User: The target is an SCP2 domain-containing protein from Alphaproteobacteria.

Target sequence: MGDAHAHAGAAAFEGRMDISGSGFWDLLVAAAADDADLCGKAAHARACAFAVRIDDAQHLLEFHRGVLARLEGKDLTGIRFSISGPRSEWEKVITGAIPYARAINVFHGRLRVEGDALSVLWMTPALWQLWRVSARLVGGIGHG

Starting minibinder: MFEKLEKIINQLEDYPDLRFFLLYTLRKVEKQYKQGLESVSKITYEELKKLIKKPIKEFKQDQKNQ

Predicted starting complex, target first:
Amino acid sequence: MGDAHAHAGAAAFEGRMDISGSGFWDLLVAAAADDADLCGKAAHARACAFAVRIDDAQHLLEFHRGVLARLEGKDLTGIRFSISGPRSEWEKVITGAIPYARAINVFHGRLRVEGDALSVLWMTPALWQLWRVSARLVGGIGHG
Amino acid sequence: MFEKLEKIINQLEDYPDLRFFLLYTLRKVEKQYKQGLESVSKITYEELKKLIKKPIKEFKQDQKNQ
Repeated sequence: MGDAHAHAGAAAFEGRMDISGSGFWDLLVAAAADDADLCGKAAHARACAFAVRIDDAQHLLEFHRGVLARLEGKDLTGIRFSISGPRSEWEKVITGAIPYARAINVFHGRLRVEGDALSVLWMTPALWQLWRVSARLVGGIGHG
Repeated sequence: MFEKLEKIINQLEDYPDLRFFLLYTLRKVEKQYKQGLESVSKITYEELKKLIKKPIKEFKQDQKNQ
């Protein structure tokens, strides 16, 4: 596991794997709809909206009755929790290079989970599966 | 009820990342519970125990499936 040199070069390759872009998150939402395990883990009667923050970029998402969807713009009053951190840590989670649990470990990880603690617990199994879906999505792009 | 749950989480000796996340999150639930927040103040011990044990079970299963 190289440190500064190796991760800088890989992270700079843009265009197809821009996890800060809305296009990636649209693809992830579509992939999530096809994952039965995720749909089952997210099958709550109540909607649960959350924010993914990658450096200065923000993506608002909502699980409702097993379906992941993007929220347009202004609905911050409904956000139950956020997951925030640097792009480099998010890339590791989204590609499956590290487990989500490692990234949100308050002592060692670089992602911070803030907000309604009960909603965080409710959504943890679905979030775990979502990042497995993202790893499959990323592994399929360009490797077909 | 929180002390019993901390004991359960602390038995995760082989999964320290999950243990620290769950402990930290449980302490936030406890704080919110003691503050009387409506979303948390009516949760029962059995409900909270289920919420904590489900991620543990799934994390362990993921490690076995490689």

Model: All structures and binding changes here are computed predictions, with nothing measured in the lab.

User: I'm thinking about aspartate 62 to leucine for the binder. Is it worth it?

Model: Not for binding, as no change is expected. Asp62, in the binder's third helix, only grazes the target's Trp128 and Arg132. Leucine rests against both, and binder Thr25 reaches target Ala117, but binder Glu58 loses its packing with target Lys41. These changes may cancel, and the starting design remains the baseline.

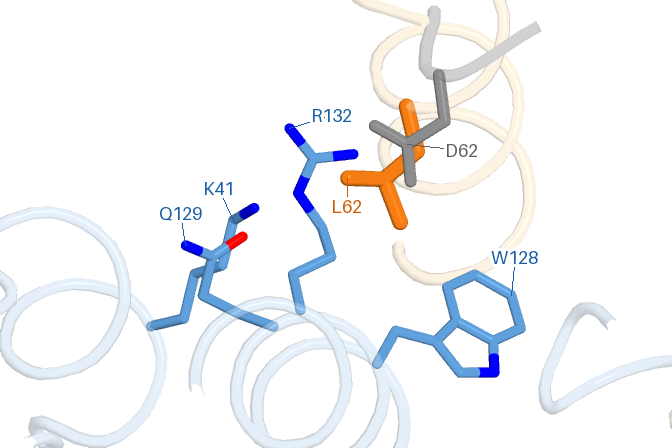
Aspartate 62 to leucine near target Trp128 and Arg132, with the old side chain gray, the new one orange and target residues blue. Dashes in these pictures mark polar contacts in a single prediction; the text follows the consensus of the predictions, so the two can differ.

User: What do phenylalanine 20 to tryptophan and aspartate 62 to glutamate together do to the strength of the complex?

Model: Nothing notable, by the prediction. Phe20, in the second helix, lies against the target's Asn105 and Phe107, while tryptophan keeps only Phe107. Glu62 settles against target Trp128. Both mutations preserve the side chain's chemical character, and neither is kept.

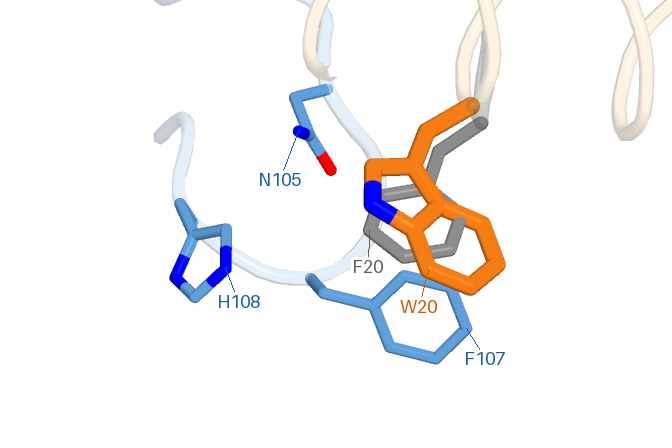
Phenylalanine 20 to tryptophan beside target Asn105 and Phe107.

User: Can glutamate 58 to aspartate be regarded as beneficial for engaging the target?

Model: No, it is predicted to be inconsequential. Glu58, in the third helix, both leans on the target's Lys41 and forms a salt bridge with it. The shorter aspartate gives up the packing but keeps the charge pairing, which may be enough.

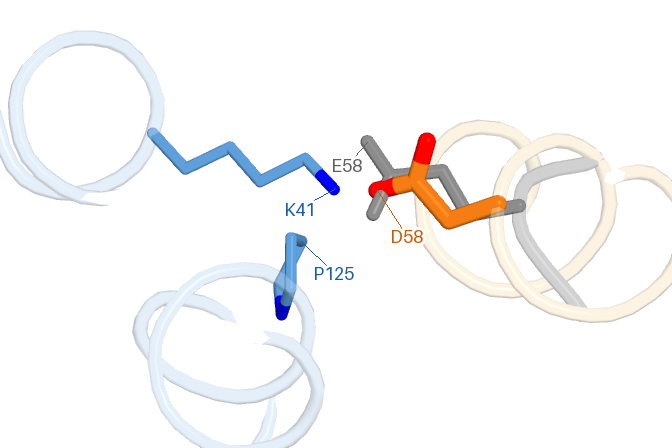
Glutamate 58 to aspartate near target Lys41 and Pro125.

User: Give a verdict on lysine 28 to aspartate: tighter, looser or the same binding?

Model: The same, as modelled. Lys28, in the second helix, only brushes the target's Val113, Glu114 and Ala117, and aspartate brushes Ala117 alone. Binder Tyr24 gains contact with target Phe107, while binder Glu58 loses packing with target Lys41. With so little contact at position 28 in this design, reversing its charge seems to cost little.

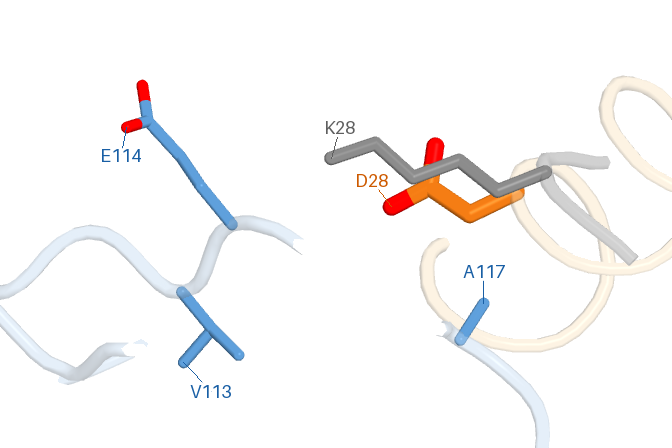
Lysine 28 to aspartate near target Val113, Glu114 and Ala117.

User: Could leucine 51 to methionine, with phenylalanine 59 to tyrosine, boost affinity?

Model: No, predicted binding stays level. Both sit in the third helix. Leu51 touches the target's Leu121 and Trp122, and methionine trades Leu121 for Leu118, another nonpolar partner. Tyr59 meets target Ala101 and Trp128 just as phenylalanine does. The baseline is still the starting design.

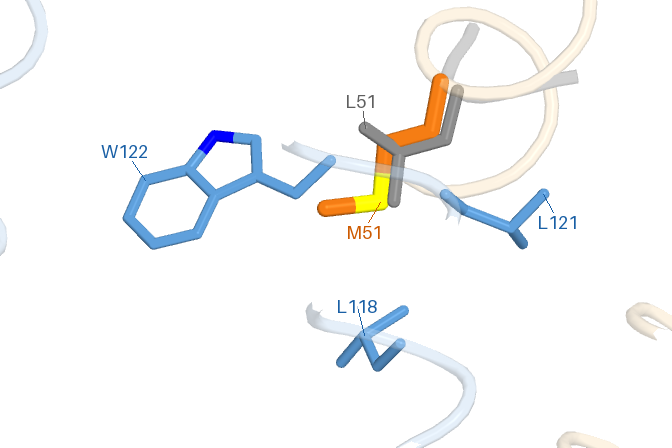
Leucine 51 to methionine among target Leu118, Leu121 and Trp122.

User: Is leucine 48 to glutamate worth making?

Model: Probably not, since binding is predicted to fall sharply. Leu48, in the third helix, makes only light contact with the target's Leu118 and Leu121. With glutamate, no reliable bound arrangement emerges, so there are no new contacts to interpret. A charge may be poorly tolerated in these nonpolar surroundings.

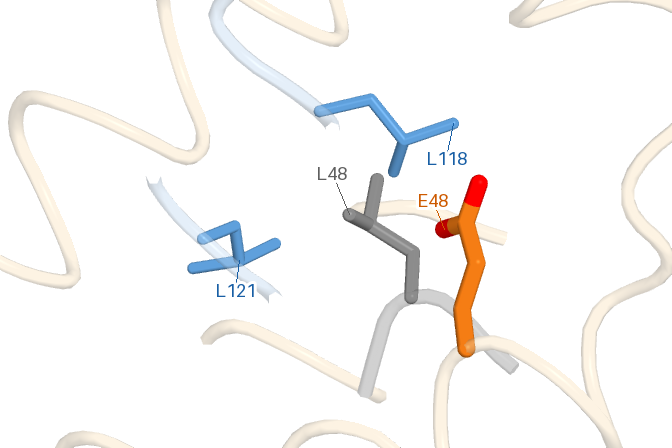
Leucine 48 to glutamate near target Leu118 and Leu121.

User: What does leucine 48 to tryptophan do to the complex?

Model: It greatly weakens it in the prediction, and again the binder cannot be placed with confidence. Tryptophan is uncharged, so charge alone cannot explain both results. Leu48 may fill a snug space that supports the binder's own fold and needs both the size and the hydrophobicity of leucine.

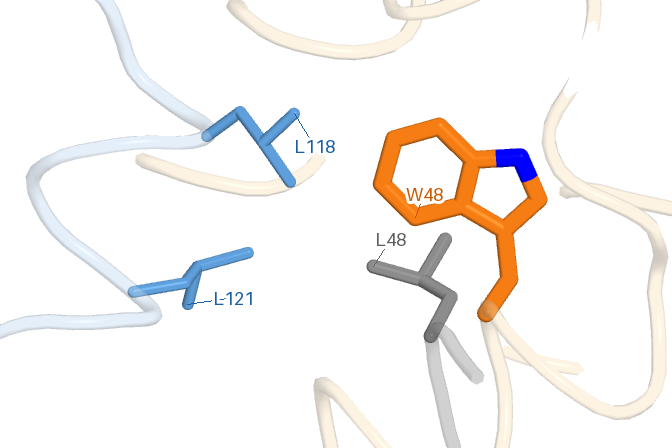
Leucine 48 to tryptophan near target Leu118 and Leu121.

User: Can leucine 51 to alanine be regarded as beneficial?

Model: Yes, it is predicted to benefit binding. Alanine still touches the target's Leu121 and Trp122, and binder Thr25 gains contact with target Ala117. A small side chain may let the helices sit closer to the target than leucine or methionine allows, though the contacts alone don't establish that. The Ala51 variant becomes the baseline.

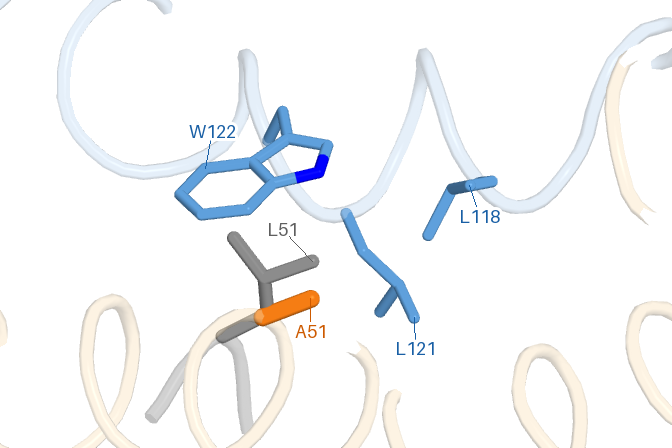
Leucine 51 to alanine beside target Leu118, Leu121 and Trp122.

User: What's the verdict on leucine 22 to tyrosine plus phenylalanine 59 to leucine?

Model: Looser binding is expected. Leu22, in the second helix, skims the target's Leu121, and tyrosine presses against it. Leu59 keeps phenylalanine's contact with target Trp128. However, the baseline's hydrogen bonds from binder Gln32 to the target's Ala117 backbone and from binder Ser39 to target Asp116 disappear, as does binder Pro55's contact with target Thr124. The binder may be shifting, but neither mutation can be singled out.

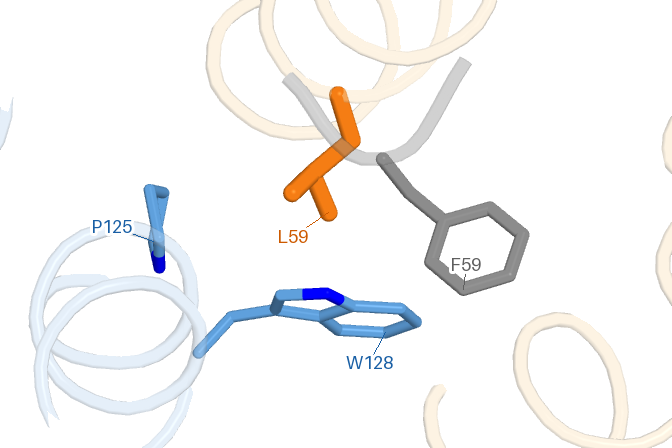
Phenylalanine 59 to leucine near target Pro125 and Trp128.

User: Could leucine 22 to histidine boost affinity?

Model: No, it is predicted to reduce binding greatly. Histidine skims the target's Leu121 much as leucine does, and binder Ile52 loses its contact with that residue. So small a change hardly explains the drop. Both variants here introduce a ring with a polar group, which might disturb packing between the binder's helices.

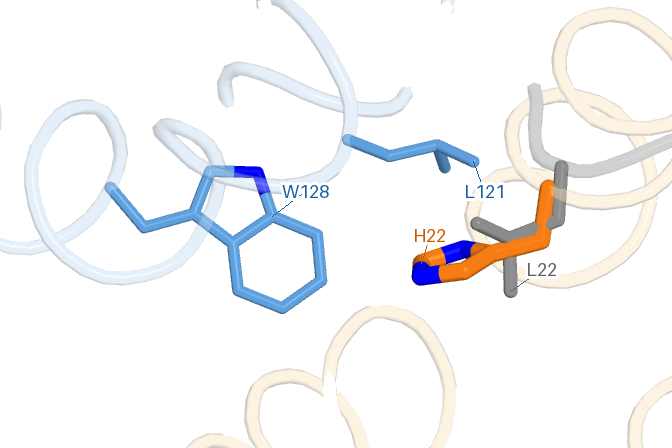
Leucine 22 to histidine near target Leu121 and Trp128.

User: I'm considering lysine 54 to glutamate. Is that worthwhile?

Model: Probably not, as predicted binding falls. In the baseline, Lys54 of the third helix lightly touches the target's Trp122 and Pro125. Glutamate rests on Pro125, binder Val29 gains target Leu118, and binder Ile43 and Glu47 gain target Trp122. But binder Phe20 leaves target Asn105, and binder Lys28 loses the hydrogen bond it makes in this baseline to the target's Val113 backbone. The added packing apparently fails to make up for those losses.

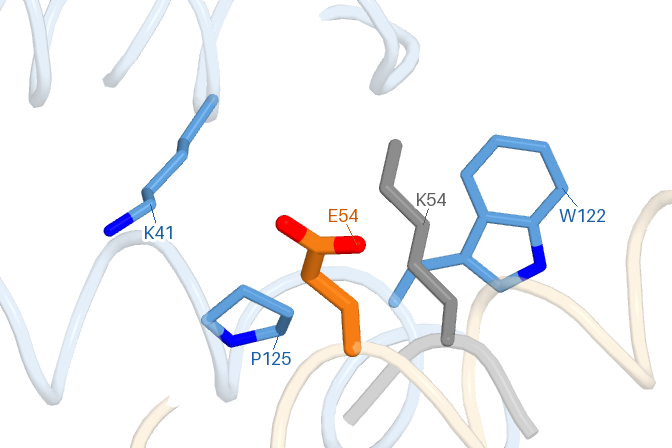
Lysine 54 to glutamate near target Lys41, Trp122 and Pro125.

User: What do aspartate 17 to serine and lysine 50 to asparagine do to the strength of the complex?

Model: They weaken the modelled complex. Asp17, in the second helix, lies against the target's Ala101 and Arg102, forms a salt bridge with Arg102 and hydrogen-bonds to Asn105. Short, neutral serine only brushes Asn105. In the third helix, Lys50 lies along target Trp122, whereas asparagine has no consistent contact. Either loss could be responsible.

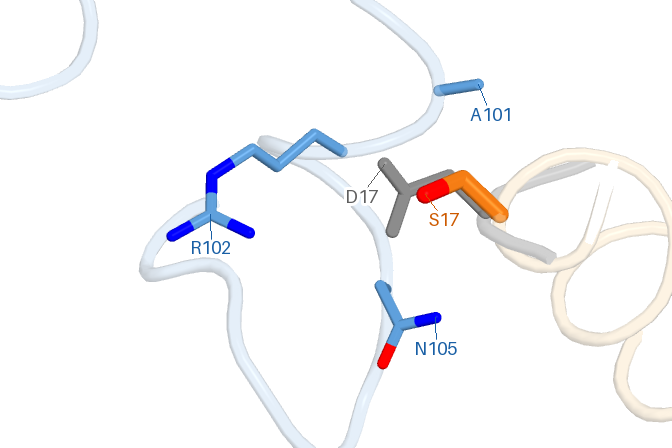
Aspartate 17 to serine near target Ala101, Arg102 and Asn105.

User: Would isoleucine 43 to glutamine be beneficial?

Model: No, it is predicted to be detrimental. Ile43, in the loop before the third helix, makes a hydrophobic contact with the target's Leu118, and polar glutamine finds no lasting partner. Binder Thr25 gains target Val120, but binder Gln32 and Ser39 lose their hydrogen bonds to the target's Gly115 to Ala117 stretch. The nonpolar contact may hold this end of the binder in place.

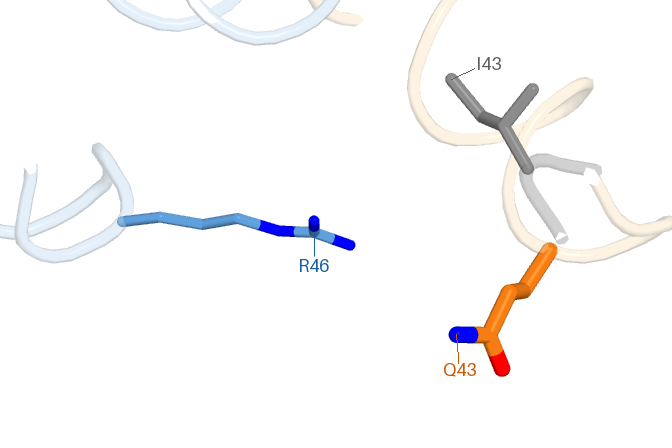
Isoleucine 43 to glutamine with target Arg46 drawn, the old binder overlaid on the new pose.

User: Is binding tighter, looser or the same with proline 55 to glycine?

Model: Looser, according to the prediction. The ring of Pro55, in the third helix, sits against the target's Thr124 and Pro125, while glycine scarcely reaches Pro125. Binder Asp17 also loses its salt bridge with target Arg102. Removing the ring takes away nonpolar surface and probably makes this segment more flexible.

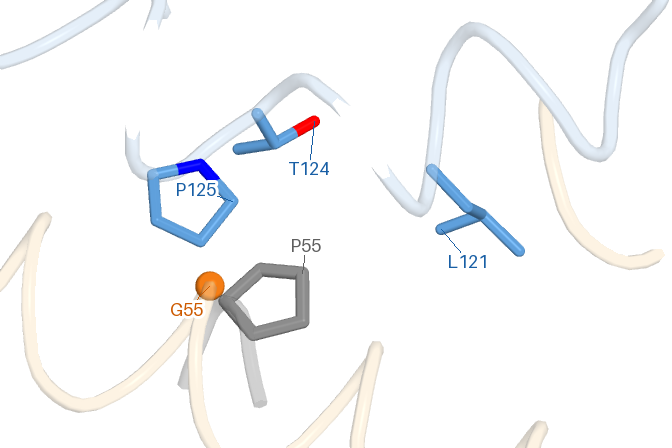
Proline 55 to glycine near target Leu121, Thr124 and Pro125.

User: Could isoleucine 43 to leucine raise affinity?

Model: No, binding is expected to stay level. Leucine keeps the contact with the target's Leu118. Set beside the glutamine variant, this suggests that hydrophobicity matters more here than exact branching. The baseline keeps isoleucine.

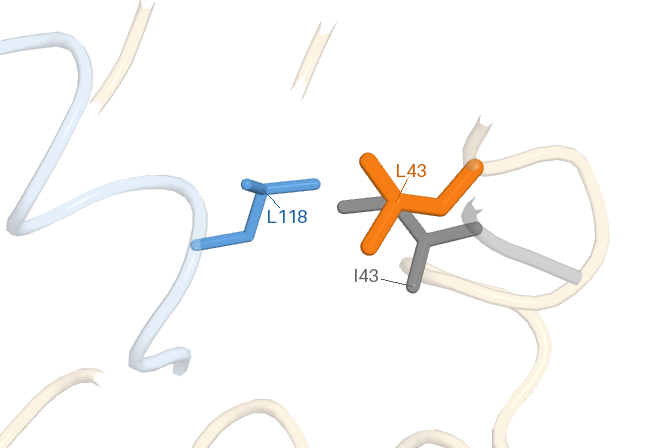
Isoleucine 43 to leucine beside target Leu118.

User: Is lysine 28 to proline worth trying?

Model: Probably not, with a fall in binding predicted. Proline contacts the target's Ala117 but cannot replace lysine's hydrogen bond to the Val113 backbone. Binder Tyr24 gains target Phe107, while binder Gln32 and Ser39 lose their hydrogen bonds to the target's Gly115 to Ala117 stretch. Since aspartate is tolerated here in the starting design, proline's tendency to distort a helix may matter more than the lost charge.

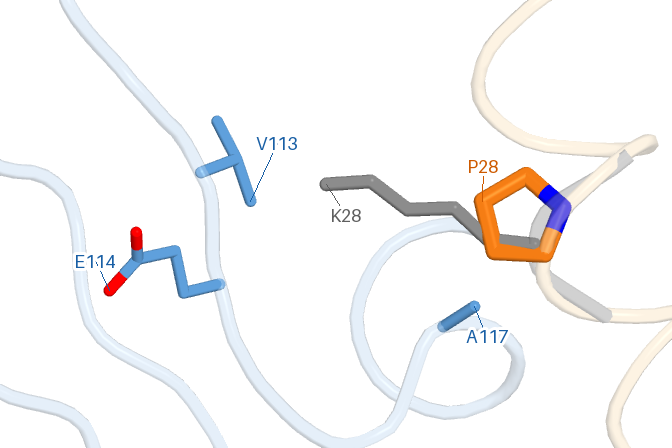
Lysine 28 to proline near target Val113, Glu114 and Ala117.

User: What do phenylalanine 20 to glycine and phenylalanine 21 to histidine do to the complex?

Model: They greatly strengthen it in the prediction. In the second helix, Gly20 gives up phenylalanine's contacts with the target's Asn105 and Phe107 and makes a backbone-to-backbone hydrogen bond with Val106. Phe21 touches target Ile104, Val120 and Thr124, whereas His21 nestles against Tyr100, Ala101 and Ile104 and hydrogen-bonds to the Ile104 backbone.

Nearby, binder Leu18 gains target Trp128. Binder Asp17 trades target Ala101 for Pro99, and its hydrogen bond to target Asn105 now involves the backbone. Less bulk may let the helix approach this target loop closely enough to pair with its exposed backbone, though the two mutations' contributions cannot be separated. This variant becomes the baseline.

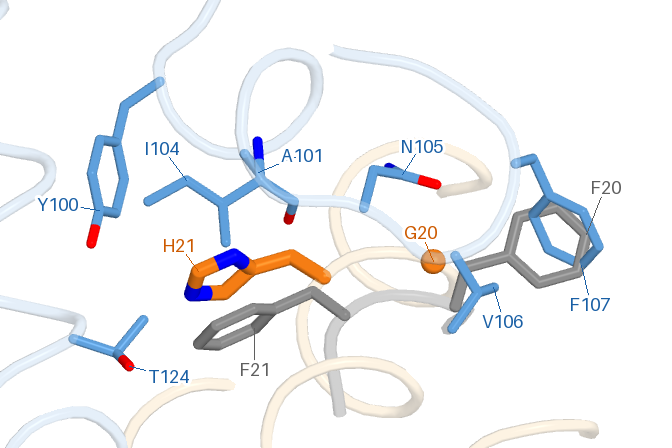
Phenylalanine 20 to glycine and phenylalanine 21 to histidine beside target Tyr100, Ala101 and Ile104 through Phe107.

User: Which design is best overall?

Model: That last variant, which carries Gly20, His21 and Ala51. Its modelled interface is confident, and it is predicted to bind far better than the start.

Final sequence: MFEKLEKIINQLEDYPDLRGHLLYTLRKVEKQYKQGLESVSKITYEELKKAIKKPIKEFKQDQKNQ

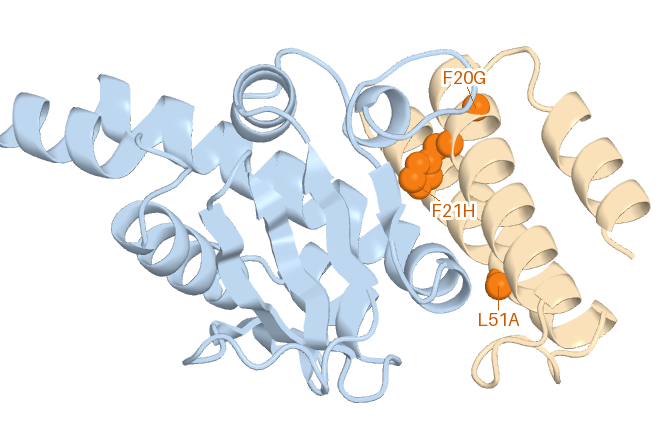
The final complex, with the target pale blue, the binder pale orange and side chains that differ from the start as orange spheres.

User: What does this target want from a binder?

Model: The predictions favor a close fit and hydrogen bonds to the target's backbone. On the binder's second helix, that means glycine at 20 together with histidine at 21 against the target's Ile104 to Val106 loop, and an acidic residue at 17 facing target Arg102. Binder Tyr24, Lys28 and Gln32 add hydrogen bonds to the target backbone at Val113, Gly115 and Ala117.

The target helix bearing Leu118, Leu121, Trp122 and Pro125 appears to prefer modestly sized nonpolar partners: isoleucine or leucine at binder position 43, alanine at 51 and proline at 55. Binder Lys50 and Lys54 lie along target Trp122, and binder Leu18 and Phe59 meet target Trp128. Binder positions 58 and 62 tolerate the substitutions tried, although in the final model Asp62 pairs with target Lys41 and Arg132 while sitting near the like-charged Asp37.

The predictions also favor keeping leucine at binder positions 22 and 48, despite their slight contact with the target. They argue against a polar residue at 43, glutamate at 54, glycine at 55 and proline at 28.